# Fitting a nanobody to a helical tetratricopeptide repeat surface

A binder for this site had to cover greasy helix surfaces while finding partners for the charged side chains scattered among them. The target was a tetratricopeptide repeat protein from Desulfovibrionaceae, possibly a single domain of it, and the binder was a nanobody of 120 residues. All structures and binding outcomes here were estimated by computation, and none was measured.

Target sequence: MPEVQAIVRYNSEACRAEREGRLDQAMLSLAMALRLAREIDRPLLEAHSKKHMGRIYARAGRPEEAELCFRMALRLRPSGFAGL

Starting nanobody: EVQLVESGGGLVQAGGSLRLSCAASGFTISSGLSTWYRQAPGKEREWVAAIQGNGTTDYADSVKGRFTISRDNSKNTVYLQMNSLKPEDTAVYYCNVLTARMARPIPDYWGQGTQVTVSS

In silico complex, binder last:
């Protein structure tokens, strides 16, 4: 699916931008990955991008935004995952 | 005042071409992520194409090879060149821009849409 391939690319670009210290670009790539994952109803991909957004906020000195991202990512895991 | 305005829609014969424009005012699109979506009557909104601040482009399979997204930073405008149009491309086309900021929520701007109608 091309949307899944795009999500993977956006996540990879976010990692590259983060390594280069460009946190606003990393956040932009993750926002698009998150939107696409939500649109194609892929909650595990959505959770992955949201968790990464949380790490970006934490690195940027915004721990309250980071915590909200982490909590939202946990809620996106399927119930069959048994809270793991 | 912040605005995002689509234009260039219209009625075109199958096989024809149109160029959509999405002009932004009140904010800069050069570092943002610009996306075209479309919505046909009775259907869910569909992602079509995207262009990132670094120029990287992505396309839905249904339009790849026929549509080209581009950006002119000097005009603060995103374009969608649509070639080899088919009746199934008939929809309202929407422009969306995510700006590169560390805001929560990340600023998310939408236009009002432009109608594209492709006759057989």
């Amino acid at each position: 699916m091309p949307e899944v391939q795009a999500i993977v690319r956006y996540n990879s670009e976010a990692c590259r931008a983060e390594r280069e210290g460009r946190l606003d670009q990393a956040m932009l790539s993750l926002a698009m990955a998150l939107r696409l994952a939500r649109e194609i109803d892929r909650p595990l991909l959505e959770a992955h991008s949201k968790k990464h957004m949380g790490r970006i906020y934490a690195r940027a000195g915004r721990p309250e935004e980071a915590e909200l991202c982490f909590r939202m990512a946990l809620r996106l895991r399927p119930s069959g995952f048994a809270g793991l | 005042e912040v605005q995002l305005v689509e234009s260039g829609g219209g009625l075109v014969q199958a096989g024809g071409s149109l160029r959509l424009s999405c002009a932004a005012s009140g904010f800069t699109i050069s570092s943002g992520l610009s996306t075209w979506y479309r919505q046909a009557p009775g259907k869910e909104r569909e992602w079509v194409a995207a262009i990132q601040g670094n120029g990287t482009t992505d396309y839905a399979d249904s339009v790849k090879g026929r549509f080209t997204i581009s950006r002119d930073n000097s005009k603060n405008t995103v374009y969608l060149q649509m070639n080899s149009l088919k009746p199934e491309d008939t929809a309202v086309y929407y422009c969306n821009v995510l700006t590169a900021r560390m805001a929560r929520p990340i600023p998310d701007y939408w236009g009002q849409g432009t109608q594209v109608t492709v006759s057989s």

Residues were numbered sequentially along each chain, without an antibody numbering scheme.

In the starting model, the binder's CDR3 loop stretched from target Arg35 across Leu28 and Met27 to Tyr57 and Glu65. CDR1 touched target Tyr10, Leu28 and Met32, while CDR2 met Arg9 and Tyr10. The framework also took part, with binder Trp47 against target Glu3, Ala6 and Leu36, and binder Tyr37 hydrogen-bonded to target Glu39. Each variant was built on the running best, initially this design, and compared with it.

## 1. Arg104Tyr

Introduced into the binder, Arg104Tyr gave a predicted affinity that was conserved. The CDR3 arginine had rested against target Glu65, and the tyrosine ring also reached Tyr57 and Leu68. Elsewhere, binder Thr35 met target Met32. The broader contact brought no clear benefit, and the swap was not kept.

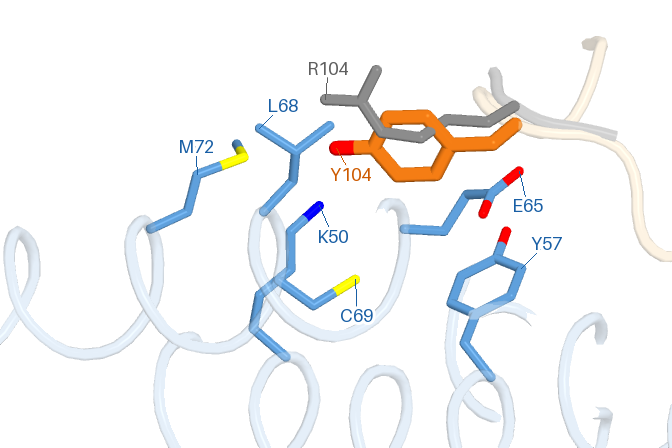
Arg104Tyr near target Tyr57, Glu65 and Leu68, with the old side chain gray, the new one orange and target residues blue. Each close-up shows one of several predicted models, with close polar atoms joined by dashes; the text follows the consensus of the predictions, so the two can differ.

## 2. Thr56Ser

The Thr56Ser variant was predicted to bind the target about as well. Neither residue at this CDR2 position held a lasting contact with the target, so the lost methyl group presumably mattered little. The starting design stayed in place.

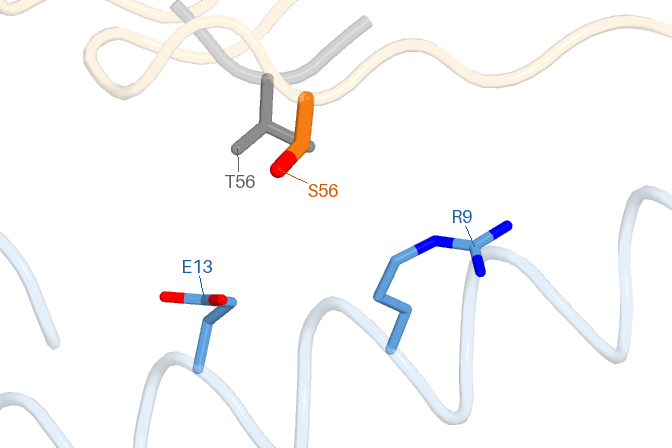
Thr56Ser with target Arg9 and Glu13.

## 3. Ile106Val

Predicted binding by the Ile106Val variant trailed that of the running best. The CDR3 isoleucine had leaned on target Met27. With valine, one carbon smaller, the complex could not be modelled reliably, leaving no contacts to explain the loss. The swap was set aside.

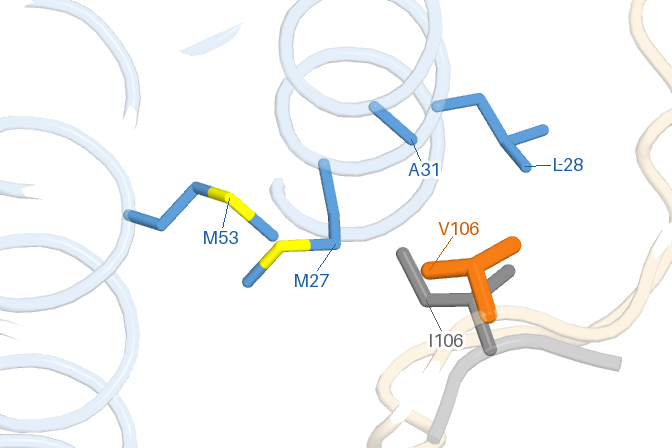
Ile106Val with target Met27, Leu28, Ala31 and Met53.

## 4. Tyr59His

Variant Tyr59His was computed to be affinity-lowering. The CDR2 tyrosine had only grazed target Pro2, and the histidine variant found no dependable binding arrangement. So marginal a contact did not account for the result. Tyrosine stayed.

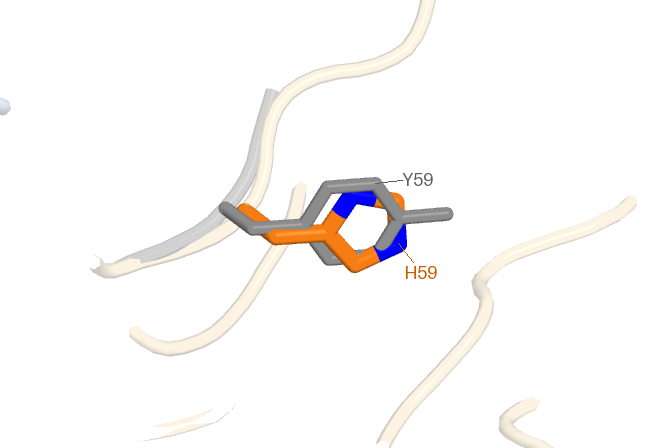
Tyr59His laid onto the earlier design's pose, with no target residue close enough to draw.

## 5. Ser31Thr + Thr99Arg + Arg104Leu

When Ser31Thr + Thr99Arg + Arg104Leu was introduced, the complex was predicted to be tighter. Binder positions 31 (CDR1) and 99 (CDR3) only brushed the target before and after. Leu104 kept the arginine's contact with target Glu65 and added Tyr57, Leu68 and Cys69, a largely nonpolar patch plausibly suited to a branched hydrocarbon. Binder Arg45 also gained a salt bridge to target Glu39, while binder Ala100 and Ile106 reached target Asp24 and Ala31, respectively.

Leu104 showed the clearest local change, but the gain could not be assigned to one swap. All three entered the running best.

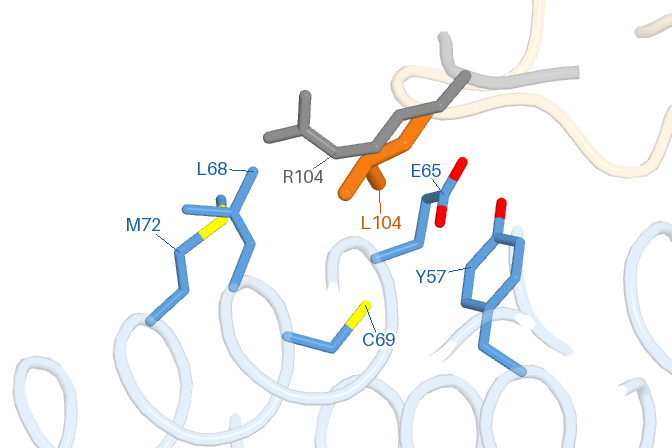
Arg104Leu with target Tyr57, Glu65, Leu68, Cys69 and Met72.

## 6. Tyr59Asn

Variant Tyr59Asn led to predicted affinity parity. Asparagine gave up the binder tyrosine's faint touch on target Pro2 at no evident cost. The ring therefore seemed dispensable, which left the earlier histidine result unexplained. The swap was not adopted.

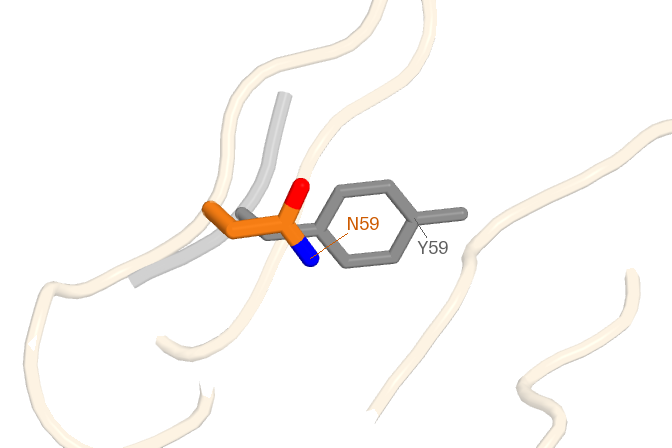
Tyr59Asn, with no target residue near enough to be shown.

## 7. Leu33Ala + Asp58Glu + Ala100Asp

Introduced together, Leu33Ala + Asp58Glu + Ala100Asp left predicted affinity conserved. In CDR1, Ala33 still touched target Leu28 and Met32 but lost Tyr10. In CDR2, Glu58 kept the salt bridge to target Arg9 and lay against Ala6 and Tyr10, though without the aspartate's hydrogen bond to Tyr10. In CDR3, Asp100 lost the alanine's contacts with target Asp24 and Leu28, perhaps through repulsion between the acids.

Binder Arg101 took up those two contacts, and binder Gln52 gained a hydrogen bond to target Ser29. Meanwhile, binder Tyr37 lost its hydrogen bond to target Glu39, and binder Met102 left target Leu23. Gains and losses may have cancelled, and none of the swaps was kept.

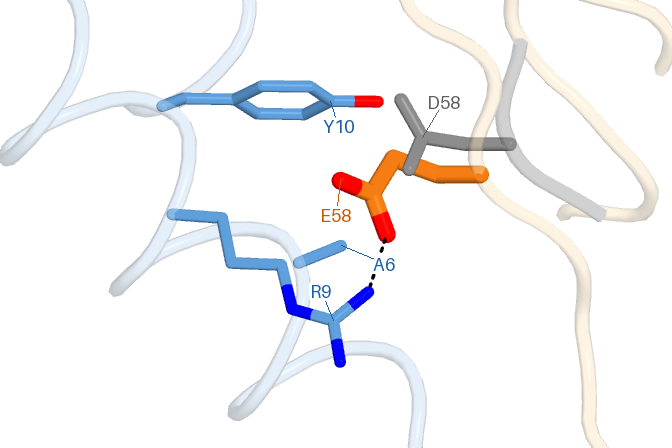
Asp58Glu with target Ala6, Arg9 and Tyr10.

## 8. Thr56Val

The Thr56Val variant was expected to bind about as well as the running best. The binder's threonine had skimmed target Glu13, whereas valine, similar in shape but lacking the hydroxyl, made no persistent contact. This CDR2 position again looked peripheral, and threonine remained.

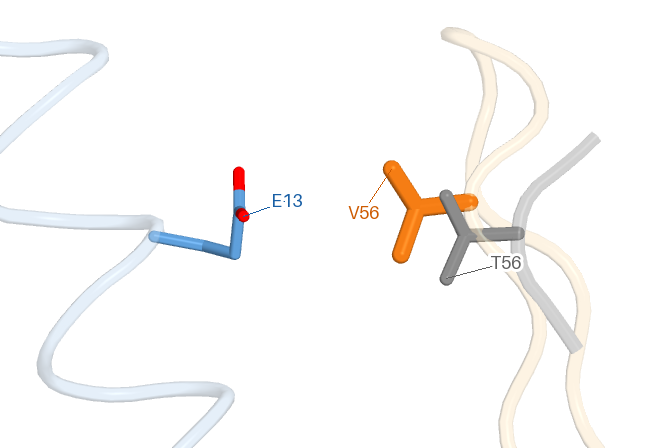
Thr56Val with target Glu13.

## 9. Gln52Leu

Modelled binding by the Gln52Leu variant fell behind that of the running best. The CDR2 glutamine had lain against target Tyr10 and hydrogen-bonded to Glu13. Leucine preserved the Tyr10 contact but could not make that bond. Binder Leu33, Leu98 and Leu104 also lost touch with target Tyr10, Met32 and Leu68, respectively. The amide may have helped seat the wider interface, and it was retained.

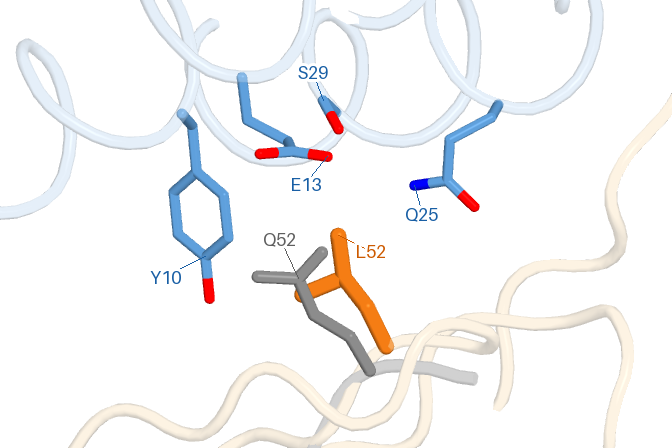
Gln52Leu with target Tyr10, Glu13, Gln25 and Ser29.

## 10. Asn96Ser

Variant Asn96Ser was computed to be affinity-preserving. At the base of CDR3, the serine hydrogen-bonded to target Arg35 just as the asparagine had, suggesting that either small polar residue could serve. With no advantage apparent, asparagine stayed.

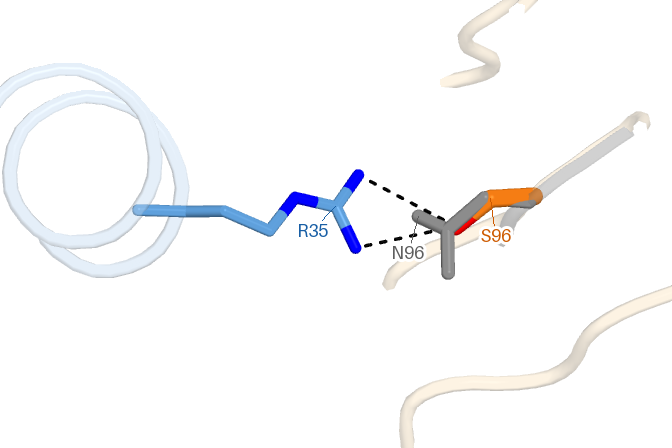
Asn96Ser with target Arg35.

## 11. Met102Asp

When Met102Asp was introduced, the predicted complex was far weaker. The CDR3 methionine had nestled among target Leu23, Met27, Ile56 and Tyr57, with its backbone hydrogen-bonded to Arg62. The aspartate variant yielded no trustworthy complex. A short, charged side chain would probably fill this hydrophobic pocket poorly and be costly to strip of water. The swap was discarded.

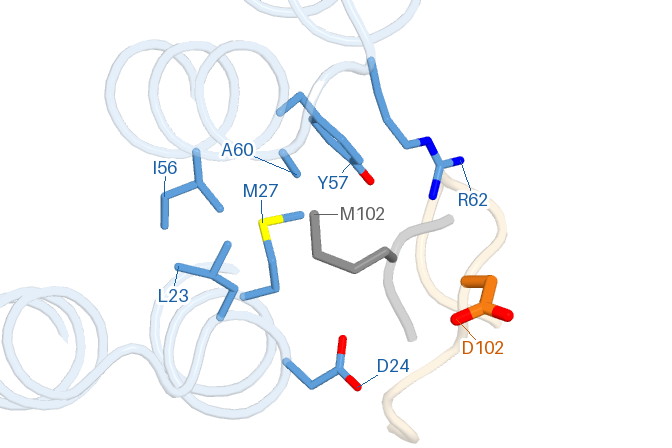
Met102Asp laid onto the earlier design's pose, with target Leu23, Asp24, Met27, Ile56, Tyr57, Ala60 and Arg62.

## 12. Ile106Val

Variant Ile106Val, now made on the design carrying Thr31, Arg99 and Leu104, led to a predicted affinity gain. The binder's isoleucine had touched target Met27, Ala31 and Met53, and valine kept only the first two, so added contact was not the explanation.

The same swap had fared worse in the starting design. Its effect apparently depended on the surrounding sequence, perhaps because the altered CDR3 sat differently. Val106 was carried forward.

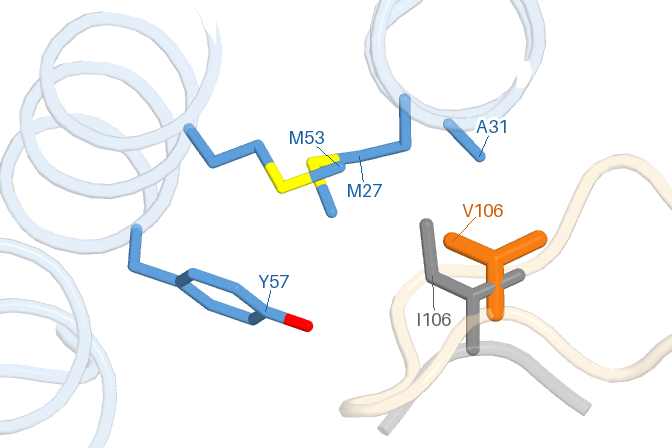
Ile106Val with target Met27, Ala31, Met53 and Tyr57.

## 13. Ala103Tyr + Asp108Gln

Introduced into CDR3, Ala103Tyr + Asp108Gln gave a predicted affinity that was severely compromised. The backbone of Ala103 had hydrogen-bonded to target Tyr57, whereas the bulky tyrosine only glanced off Tyr57 and Arg62. Gln108 reduced the aspartate's salt bridge with target Arg35 to a neutral hydrogen bond. Binder Met102 also lost contact with target Ile56. Either swap could have done the damage, and both were dropped.

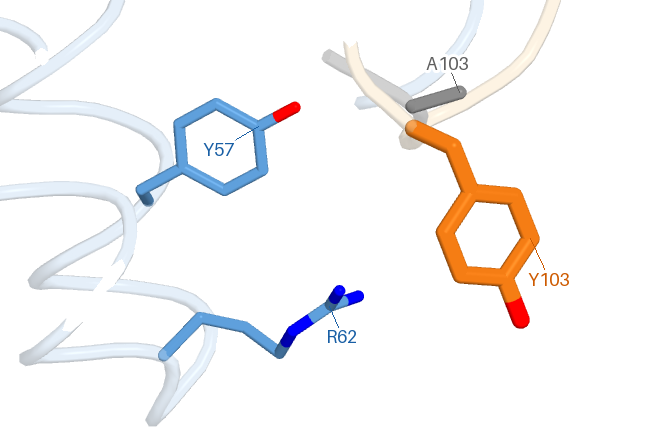
Ala103Tyr with target Tyr57 and Arg62.

## 14. Leu104Gly

The Leu104Gly variant was predicted to bind the target worse. The CDR3 leucine had covered target Tyr57, Leu68 and Cys69, with a backbone hydrogen bond to Tyr57. Glycine made only fleeting contact with Tyr57 and Arg62. The hydrogen bonds from binder Ala103 to target Tyr57 and from binder Tyr37 to target Arg35 also disappeared. Removing the side chain probably both uncovered the patch and loosened the loop, so leucine stayed.

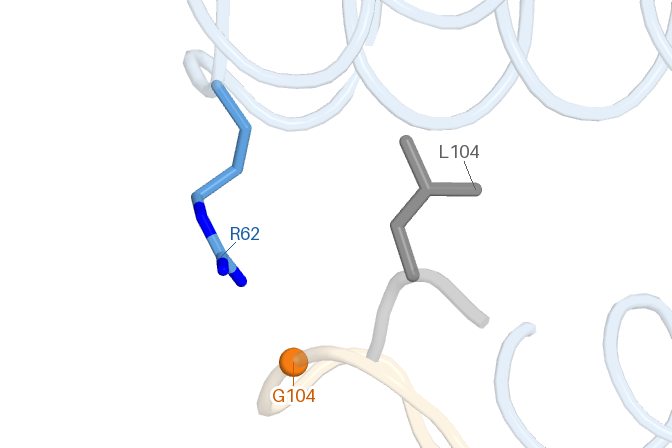
Leu104Gly with target Arg62, the old binder laid onto the new pose.

## 15. Asp108Leu

Predicted binding by the Asp108Leu variant trailed that of the running best by a wide margin. The CDR3 aspartate had formed a salt bridge with target Arg35, and without it no credible binding arrangement emerged. Leucine offered the arginine neither a countercharge nor a hydrogen bond. This single swap pointed to the importance of the acid, though it did not clear Ala103Tyr of a share in the earlier loss. Aspartate was retained.

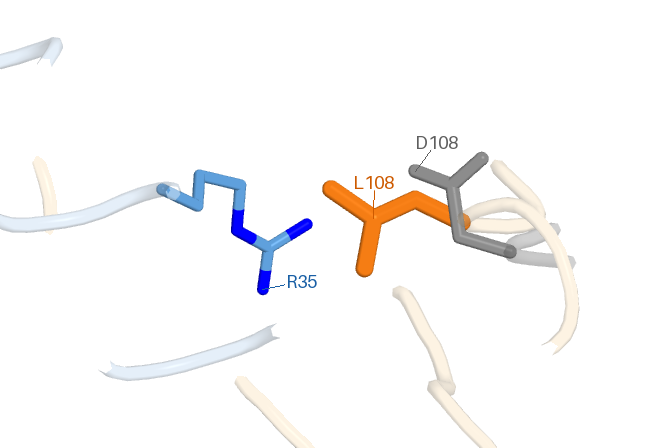
Asp108Leu laid onto the earlier design's pose, with target Arg35.

## 16. Gly53Ala

Variant Gly53Ala was computed to be affinity-enhancing. The CDR2 glycine had made no regular contact, and alanine lightly touched target Gln25. In CDR1, the backbone of binder Thr31 gained a hydrogen bond to the same glutamine. Alanine restricts the backbone more than glycine does and may have steadied the neighboring loops. It joined the running best.

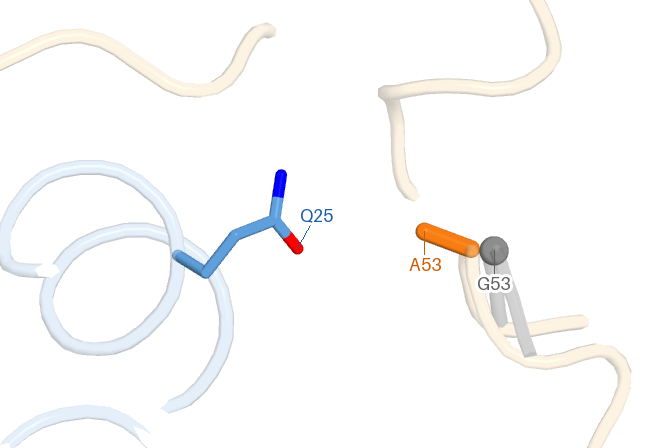
Gly53Ala with target Gln25.

## 17. Leu98Glu

When Leu98Glu was introduced, the complex was predicted to be much weaker. The CDR3 leucine had sat against target Ala31, Met32 and Arg35, and the glutamate variant could not be placed on the target with confidence. Although Arg35 offered a possible countercharge, burying an acid against alanine and methionine probably cost too much. Leucine was kept.

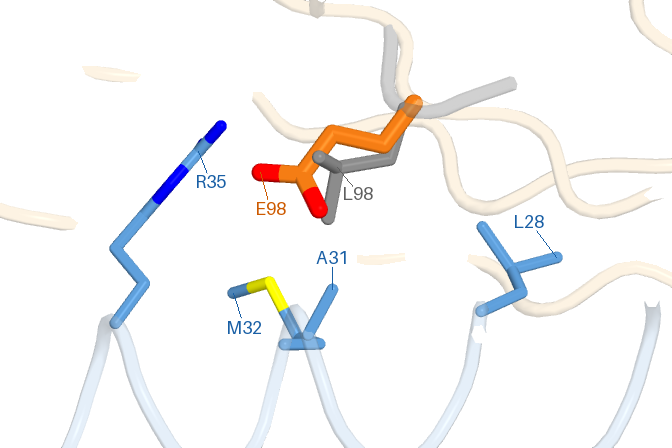
Leu98Glu laid onto the earlier design's pose, with target Leu28, Ala31, Met32 and Arg35.

## 18. Thr56Ser + Arg101Thr

Variant Thr56Ser + Arg101Thr led to a predicted affinity gain. In CDR2, Ser56 lost the threonine's slight contact with target Arg9. In CDR3, Thr101 brushed target Asp24 and Met27, as the arginine had. The backbone of binder Met102 gained a hydrogen bond to target Tyr57 and lost one to Asp24, while binder Leu33 left target Tyr10.

These exchanges did not clearly explain the gain. Thr56Ser alone had been neutral, but in a different background, so Arg101Thr could not be given sole credit. Both were kept.

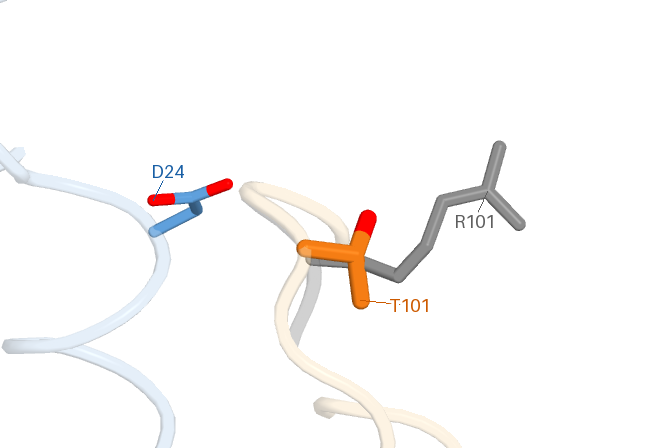
Arg101Thr with target Asp24.

## The overall best design

Variant 18 was the overall best and was predicted to bind far better than the start, with a confidently modelled interface. It carried Ser31Thr + Gly53Ala + Thr56Ser + Thr99Arg + Arg101Thr + Arg104Leu + Ile106Val.

Final nanobody: EVQLVESGGGLVQAGGSLRLSCAASGFTISTGLSTWYRQAPGKEREWVAAIQANGSTDYADSVKGRFTISRDNSKNTVYLQMNSLKPEDTAVYYCNVLRATMALPVPDYWGQGTQVTVSS

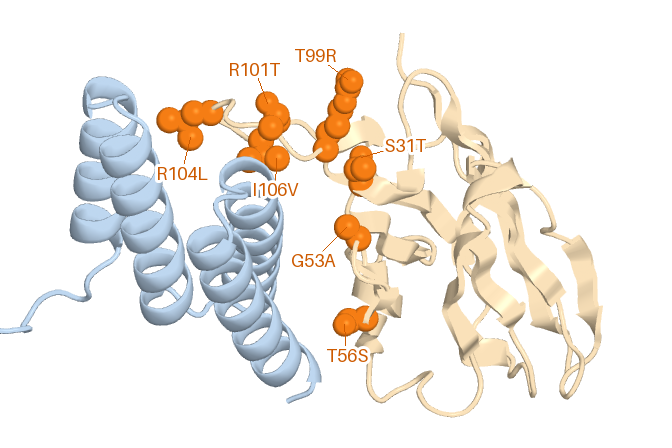
The final complex, with the target pale blue, the binder pale orange and side chains that differ from the start as orange spheres.

## What this target wanted from a binder

The predictions favored a CDR3 that laid nonpolar side chains along the target's helices. Binder Leu98 covered target Leu28, Ala31 and Met32, binder Met102 sat among target Leu23, Met27 and Tyr57, and binder Leu104 reached target Leu68 and Cys69. Backbone hydrogen bonds from binder residues 102 to 104 fastened the loop to target Tyr57. At binder position 106, valine was preferred to isoleucine only after other swaps were in place.

Around that core, the models favored polar partners for the target's charges: binder Asp108 and a small polar residue at 96 for target Arg35, and an acid at binder 58 for target Arg9. Glutamine was preferred to leucine at binder 52, beside target Tyr10 and Glu13, and alanine to glycine at 53, beside target Gln25. Framework Tyr37, Arg45 and Trp47 made substantial contacts but were never varied, while binder position 56 tolerated serine and valine.

Above all, the predictions argued against acids at binder positions 98 and 102 and against losing the acid at 108. They also disfavored glycine at 104 and histidine at 59, while tyrosine at 103 remained suspect without having been tested alone.